A binder for this site faces a mixed chemical problem: it must fit against a β-strand, cover a stretch of greasy side chains and accommodate the acids and lysines around them. The target is a plant glutaredoxin-dependent peroxiredoxin, and the binder is a 77-residue miniprotein. All the structures and binding effects described here come from computer prediction, with none measured in a laboratory.

Target sequence: MGLLLGSTRTISFSKSRSTPSLPERKSYSSAFGAFTPTCSMQHVPGFIASAEELKSKGVDEILVISVNDPFVMKAWAKTYPENKHVKFLADGSASYTKDLGLELDLNEKGLGLRSRRYAILVEDLTVKAANIEEAGAFTVSSADEILKVL

Starting binder sequence: EDVREVSIEETIEIFYEDGEGVTVTVRATARRERNSDGGYDITITYEVESDDENYSDEDERTARAMATTQLLFALFQ

The predicted pose of the binder on its target:
């Protein structure tokens, strides 16, 4: 279990065939859109503020991914000069987001294709948590919610 | 019996604390095979490259983390 998309089964992994033994990987995504109010004022700042605690509990990578071009993401990242650990990735063509099944069509609102808000924790090859928001809510996808399952 | 394989190729921009970006291309293939225990064995291979002068091992790790998440969701959709 663990994935948002309905009858998802929890599946045990035996081994990665990646190059030499890499440390456990954990990733998070913040979505909806760069510079949008909740993402910019609550969601992302919460992960930045909790980043050292997350890393102390074994999180190796903290990623914010948004369906925005790289120029927007660069400008957005600069608005957080205190950030030491959170990496911003541009998913401007939404290929990553579509493969997650989390795209959100906001064309009628003038925002284009975007992503649902979420926080996902992956350990090795297992999705440990997929806290995905409905609409524009911010109820389950905070850094605090991720800390509860570590 | 269920064997599924998914490949991705992504060129991504990774932005760090100063807003400086590193461009990275990751190609990855994930294979899912049902095992005798009723679960699945998953194997992922990665090729990560960059012409960016600032490219580092940290960028490779980030690209792999993103690709792994993308592939896990794609394998089970």
């Amino acid at each position: 279990m663990g994935l948002l998309l309905g009858s998802t089964r929890t599946i045990s992994f035996s081994k990665s065939r990646s190059t030499p033994s890499l440390p456990e990987r954990k990733s998070y995504s913040s979505a909806f859109g760069a510079f949008t109010p909740t993402c910019s004022m609550q969601h992302v700042p919460g992960f930045i503020a909790s980043a050292e605690e997350l890393k102390s509990k074994g999180v190796d990578e903290i990623l914010v991914i948004s369906v925005n071009d790289p120029f927007v993401m660069k400008a957005w990242a600069k608005t957080y000069p205190e950030n030491k650990h959170v990496k911003f990735l541009a998913d401007g063509s939404a290929s990553y987001t579509k493969d997650l099944g989390l795209e959100l069509d906001l064309n009628e609102k003038g925002l284009g294709l975007r992503s649902r808000r979420y926080a996902i924790l992956v350990e090795d090859l297992t999705v440990k948590a997929a806290n995905i928001e409905e609409a524009g809510a911010f109820t389950v996808s905070s850094a605090d919610e991720i800390l509860k399952v570590l | 019996e269920d064997v599924r394989e998914v490949s991705i190729e992504e060129t991504i921009e990774i932005f760090y604390e100063d807003g400086e970006g590193v461009t990275v291309t990751v190609r990855a293939t994930a294979r899912r095979e049902r095992n005798s225990d009723g679960g699945y064995d998953i194997t992922i291979t990665y090729e990560v490259e960059s012409d960016d002068e600032n490219y580092s091992d940290e960028d490779e790790r980030t690209a792999r983390a993103m690709a792994t998440t993308q592939l896990l969701f794609a394998l089970f959709q």

At the start, the binder's first strand makes backbone hydrogen bonds with the target's Phe88 and Ala90. Its helix lies across the target's Leu89, Tyr96, Leu100 and Val127, and its third strand reaches the target's Phe13 and Leu125. Each variant is made from the current lead, the best design so far, and is compared with it.

Problem: What does T69I do in the binder's helix?

Solution: Predicted binding is about the same, so the edit is not kept. Thr69 packs against the target's Val122, and the greasier isoleucine also reaches Tyr28, Tyr96 and Ile120. Meanwhile the binder's Phe73 loses the target's Val127, which may offset the gain.

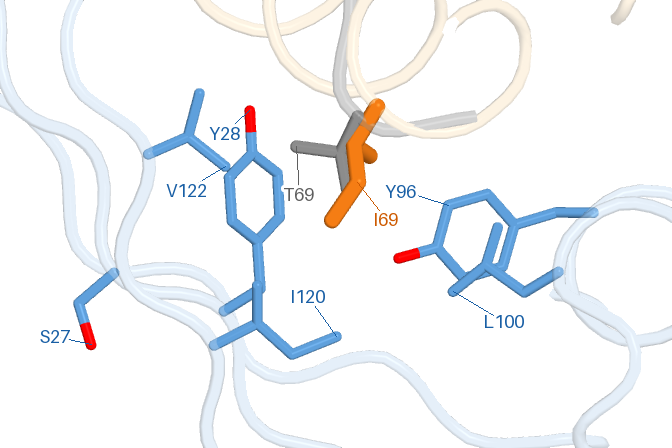
T69I near the target's Tyr28, Tyr96, Ile120 and Val122, with the old side chain in gray, the new one in orange and target residues in blue. Here and below, any dashes link polar atoms that lie close in one sampled model; the text follows the consensus of the predictions, so the two can differ.

Problem: How does the binder fare with Y46L in its third strand and E58Q in its helix?

Solution: It is far less likely to bind, by the model, and the starting design stays. Tyr46 only grazes the target's Ser18, whereas Glu58 forms a salt bridge with the target's Lys87, which neutral glutamine cannot do. Losing that charge is a plausible cause, but the variant has no reliable placement and the two edits cannot be separated.

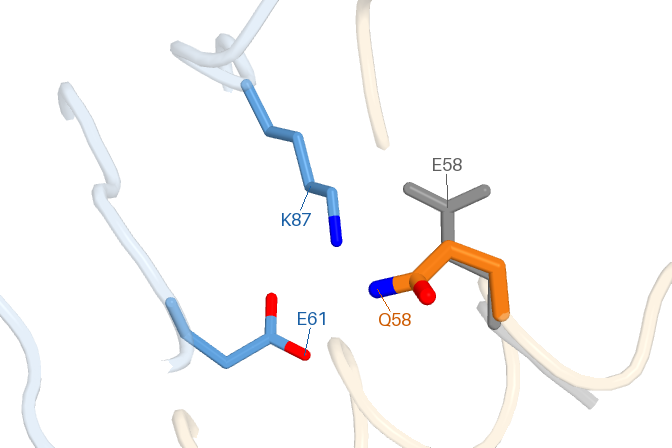
E58Q, overlaid on the earlier pose, beside the target's Glu61 and Lys87.

Problem: What happens when the helix edits A65F and T69I come together?

Solution: Predicted binding is much weaker, and the pair is dropped. Ala65 sits at the fringe of the target's Ser27 and Glu61, and Thr69 rests on its Val122; after the edits, the model cannot place the binder with confidence. Since T69I alone is neutral, the likely trouble is the bulky phenylalanine, by itself or crowded against the isoleucine.

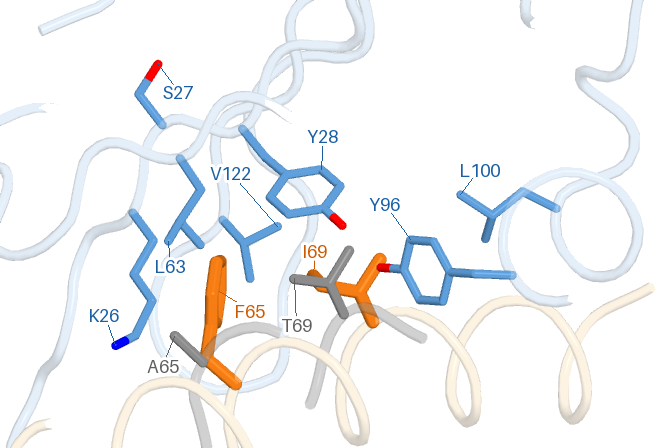
A65F and T69I near the target's Ser27, Tyr28, Tyr96 and Val122.

Problem: What is the effect of I42T in the third strand?

Solution: The modelled interaction gets weaker, so isoleucine stays. Ile42 packs against the target's Phe13 and Leu125, while threonine merely brushes Ser12 and Leu125. A shorter, polar side chain probably covers this hydrophobic patch less well.

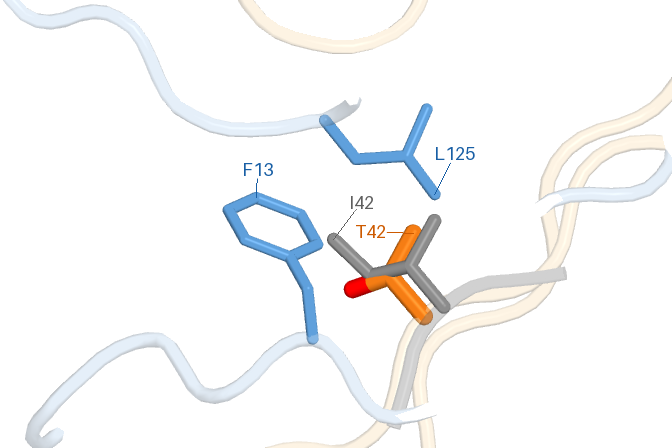
I42T beside the target's Phe13 and Leu125.

Problem: Where does F15L, in the first strand, leave the design?

Solution: The variant is predicted to bind worse and is set aside. Phe15 lies against the target's Pro70, Met73, Lys74 and Phe88. Leucine keeps the backbone hydrogen bond to Phe88 and most of the packing, but misses Pro70. The binder also shifts, and its Thr62 leaves the target's Leu63. The broad ring seems to fill this spot better.

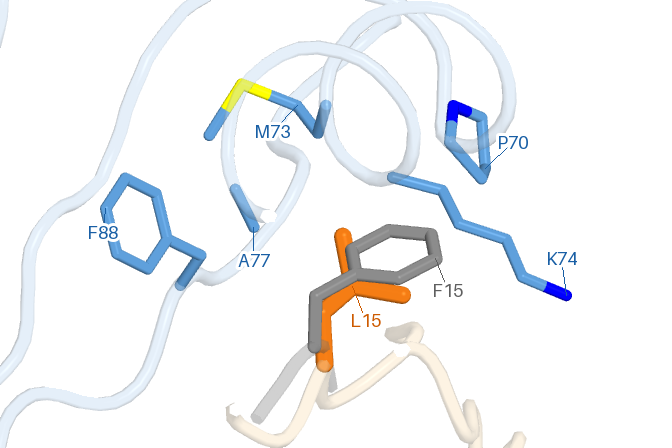
F15L among the target's Pro70, Met73, Lys74 and Phe88.

Problem: What comes of I42L, which swaps one isomer for another?

Solution: This variant is inferior by the score, and it is not adopted. Leucine holds on to the target's Leu125 but loses Phe13. As it is about as greasy as isoleucine, shape appears to matter here too.

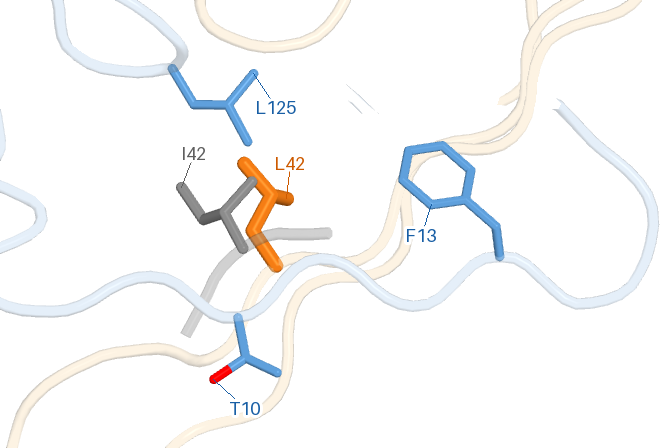
I42L near the target's Thr10, Phe13 and Leu125.

Problem: How do I8T in the first strand and I42V in the third affect the complex?

Solution: Predicted binding is weaker, leaving the current lead unchanged. The binder's residue 8 only skims the target's Asp99 either way, while Val42 keeps the target's Leu125 and loses Phe13. The pose moves, taking the binder's Glu13 off the target's Pro70. The result echoes the earlier edits at position 42, though I8T may contribute.

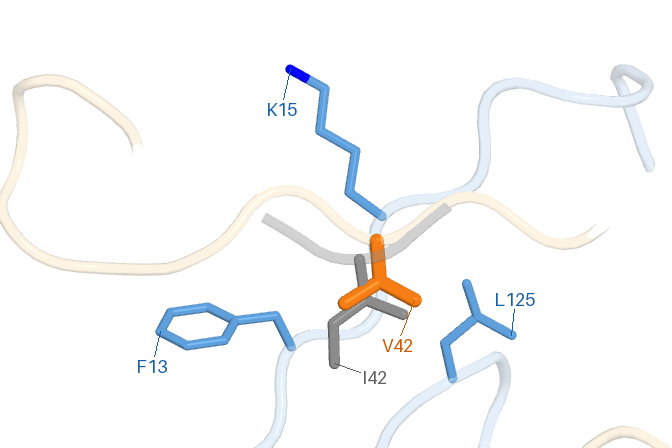
I42V beside the target's Phe13, Lys15 and Leu125.

Problem: What follows from L72M in the helix and Q77I at the binder's tail?

Solution: The pair is predicted to bind far worse and is discarded. Leu72 packs against the target's Leu125 and Val127, and Gln77 hydrogen-bonds to the backbone of its Asp99 and Leu100. An isoleucine side chain cannot make those bonds, and methionine is more flexible than leucine. With no dependable pose to inspect, either could be responsible.

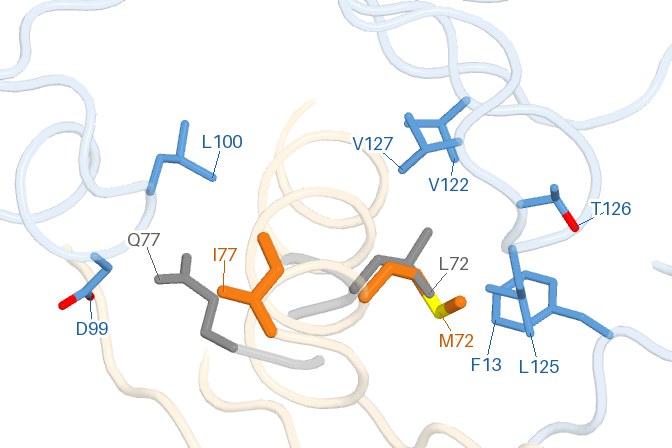
L72M and Q77I near the target's Asp99, Leu100, Leu125 and Val127.

Problem: How does the helix respond to A65G with F76Y?

Solution: The modelled interaction gets weaker, and neither edit is kept. Phe76 packs against the target's Ile11 and Phe13, but tyrosine barely reaches Phe13. Gly65 gains a backbone hydrogen bond to the target's Tyr28, while the binder's Glu58 moves near the like-charged Glu61 of the target. Lost packing, or glycine's tendency to loosen a helix, could explain the decline.

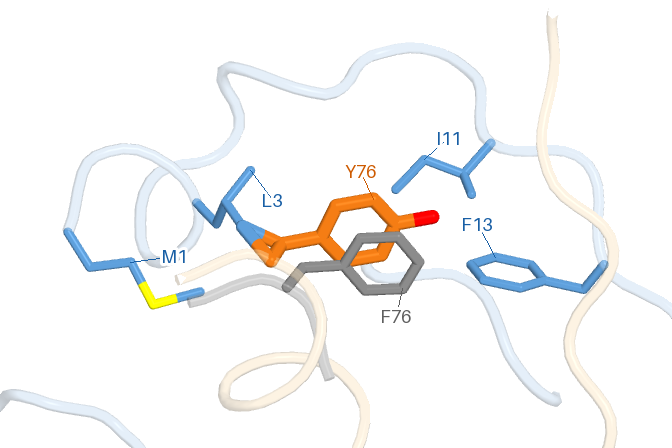
F76Y near the target's Leu3, Ile11 and Phe13.

Problem: What do Y40W in the third strand and E58D in the helix do together?

Solution: Predicted binding is stronger, and this variant becomes the current lead. Tyr40 grazes the target's Ser12, Phe13 and Ser14, while tryptophan makes no lasting contact. Asp58 preserves the salt bridge to the target's Lys87, although it sits near the target's acidic Glu61. These contacts do not explain the gain, and neither edit can claim it alone.

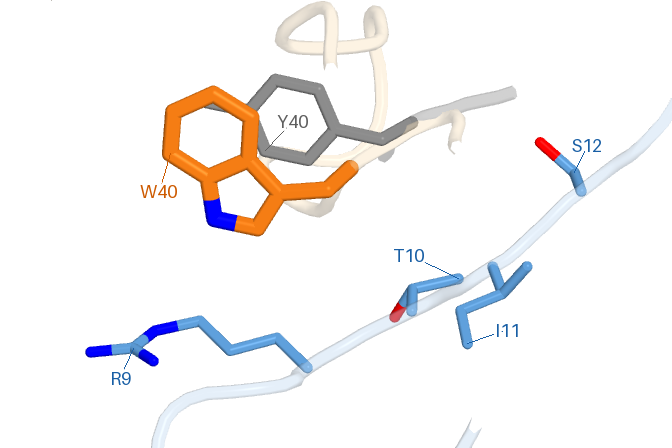
Y40W near the target's Arg9, Thr10, Ile11 and Ser12.

Problem: What does E13H change along the first strand?

Solution: The variant is more likely to bind, by the model, and takes over as the current lead. The binder's Glu13 has only a light touch on the target at this stage, whereas histidine packs against the target's Pro70 and makes a backbone hydrogen bond with Ala90. The binder's Ile12 gains the target's Leu89, though Phe15 stops packing on Phe88. A largely neutral ring may suit proline better than a carboxylate does, helping to seat the strand.

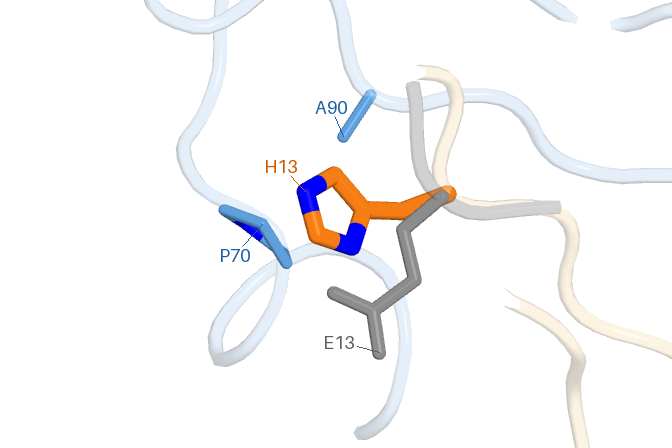
E13H beside the target's Pro70 and Ala90.

Problem: How does the design fare with I12F in the first strand and R64K in the helix?

Solution: It is superior by the score, and both edits join the current lead. Phe12 packs against the target's Leu89, as isoleucine does, and Lys64 rests on the target's Leu22, where arginine has no stable contact in the preceding design. The pose shifts: the binder's Gly19 backbone bonds to the target's Lys74, Met66 reaches Leu63 and Ile65, and Thr62 leaves Leu89. This reseating may be the benefit, but it cannot be assigned to one edit.

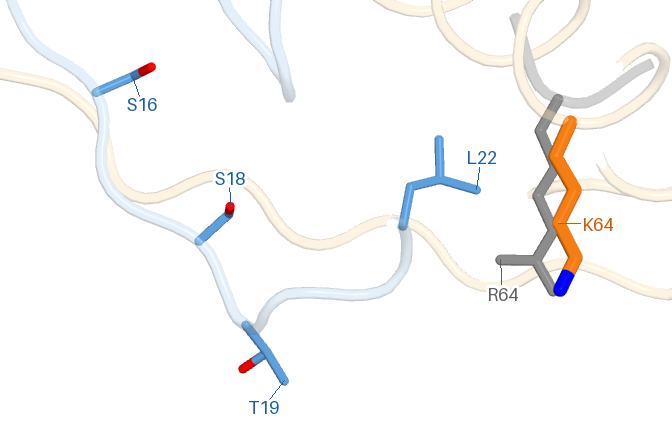
R64K near the target's Ser16, Ser18, Thr19 and Leu22.

Problem: What is the result of E10L in the first strand with Q70G in the helix?

Solution: The modelled interaction gets much weaker, so the pair is rejected. Leu10 trades a hydrogen bond to the target's Ser95 for packing on Tyr96. Gln70 packs against the target's Tyr96 and hydrogen-bonds to Asp99, and glycine has no side chain to do either. As the binder shifts, its Gln77 also loses the bond to the target's Asp99. Stripping these polar links probably costs more than the new packing returns.

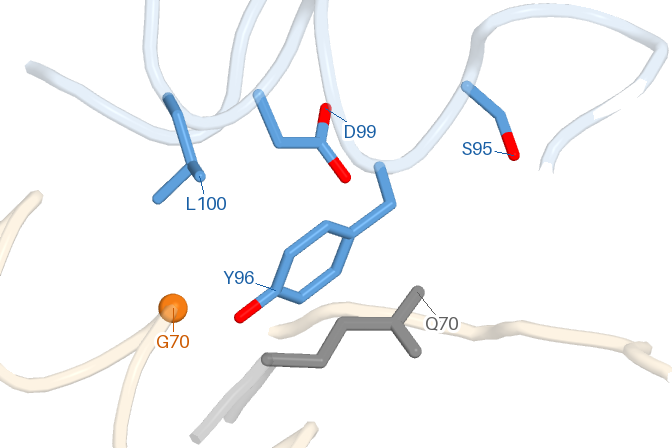
Q70G beside the target's Ser95, Tyr96, Asp99 and Leu100.

Problem: What happens with D37N in a binder loop and I42N in the third strand?

Solution: This variant is far less likely to bind, by the model, and is not carried forward. Asp37 has no regular partner on the target, while Ile42 packs against the target's Leu125. No trustworthy pose emerges, but a polar amide on that greasy spot is the likelier cause, given the other edits at position 42.

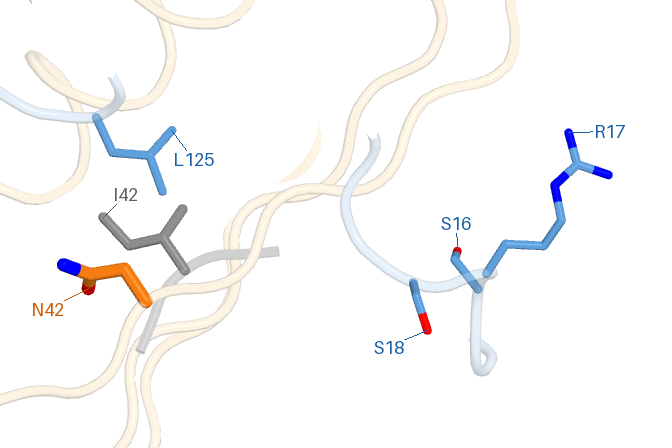
I42N near the target's Ser16, Arg17, Ser18 and Leu125.

Problem: What difference do N35Q in the second strand and R61K in the helix make?

Solution: Predicted binding is essentially unchanged, and the current lead stands. The binder's residue 35 has no steady contact in either form. Its Arg61 grazes the target's Glu61, and lysine grazes both Glu61 and Lys26. Conservative swaps at such peripheral positions seem to matter little.

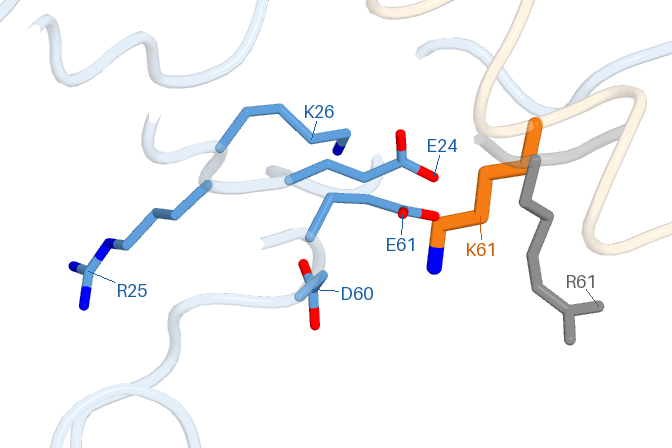
R61K near the target's Lys26 and Glu61.

Problem: How does the first strand take E10Q with F12P?

Solution: The variant is predicted to bind worse and is left behind. Gln10 keeps the hydrogen bond to the target's Ser95 and removes a like-charge pairing with Asp99, but Pro12 hardly reaches Leu89. The binder's Gly19 loses the target's Lys74, and Met66 loses Leu63 and Ile65, although Phe15 and Thr62 regain some packing. Proline lacks a backbone NH and fits strands poorly, so it is the more probable cause.

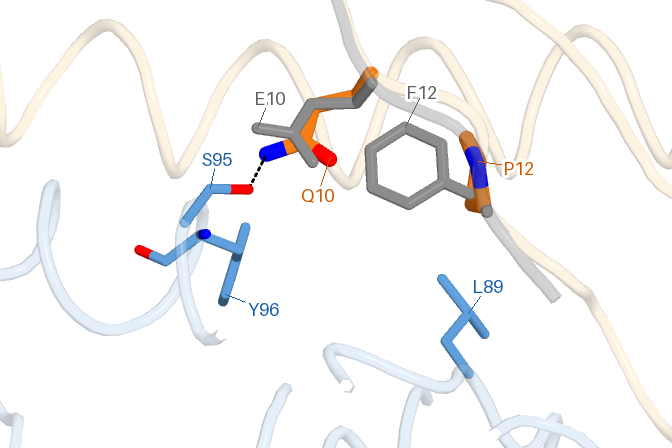
E10Q and F12P near the target's Leu89, Ser95 and Tyr96.

Problem: What do D41E in the third strand and F73L in the helix bring?

Solution: Predicted binding is far weaker, and the edits are dropped. The binder's residue 41 has no lasting contact before or after. Phe73 nestles among the target's Leu3, Leu100, Ile120 and Val127, of which leucine keeps only Val127. The pose shifts, bringing some new contacts but parting the binder's Tyr16 and Gln77 from the target's Lys87 and Asp99. An underfilled hydrophobic pocket is the likeliest explanation.

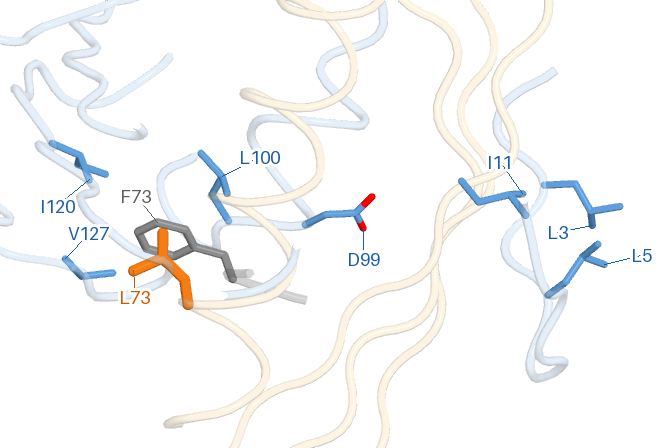
F73L among the target's Leu3, Leu100, Ile120 and Val127.

The best design overall carries I12F, E13H, Y40W, E58D and R64K. It is predicted to bind far better than the starting design, and its interface is modelled with confidence.

Final binder sequence: EDVREVSIEETFHIFYEDGEGVTVTVRATARRERNSDGGWDITITYEVESDDENYSDDDERTAKAMATTQLLFALFQ

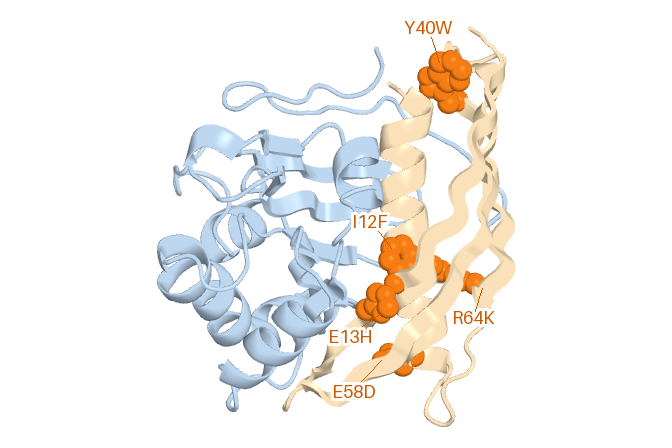
The final complex, with the target in pale blue, the binder in pale orange and side chains that differ from the start as orange spheres.

The predictions favor a binder whose first strand pairs with the backbone of the target's Phe88 and Ala90, with the rings of His13 and Phe15 against the target's Pro70 and a hydrophobic residue 12 on its Leu89. In the binder's helix, they favor a large aromatic at position 73 for the target's Leu100, Ile120 and Val127, with Met66 covering Leu89 and Tyr96. Isoleucine is the preferred residue tried at position 42, against the target's Leu125. Around this greasy core, the favored designs keep an acid at position 58 for the target's Lys87 and glutamines at 70 and 77 for its Asp99.

The predictions disfavor shrinking Phe15 or replacing Ile42. On the less certain evidence of paired edits, they also argue against leucine at 73, bulk at 65, proline in the pairing strand, glycine in the helix and the loss of those polar links.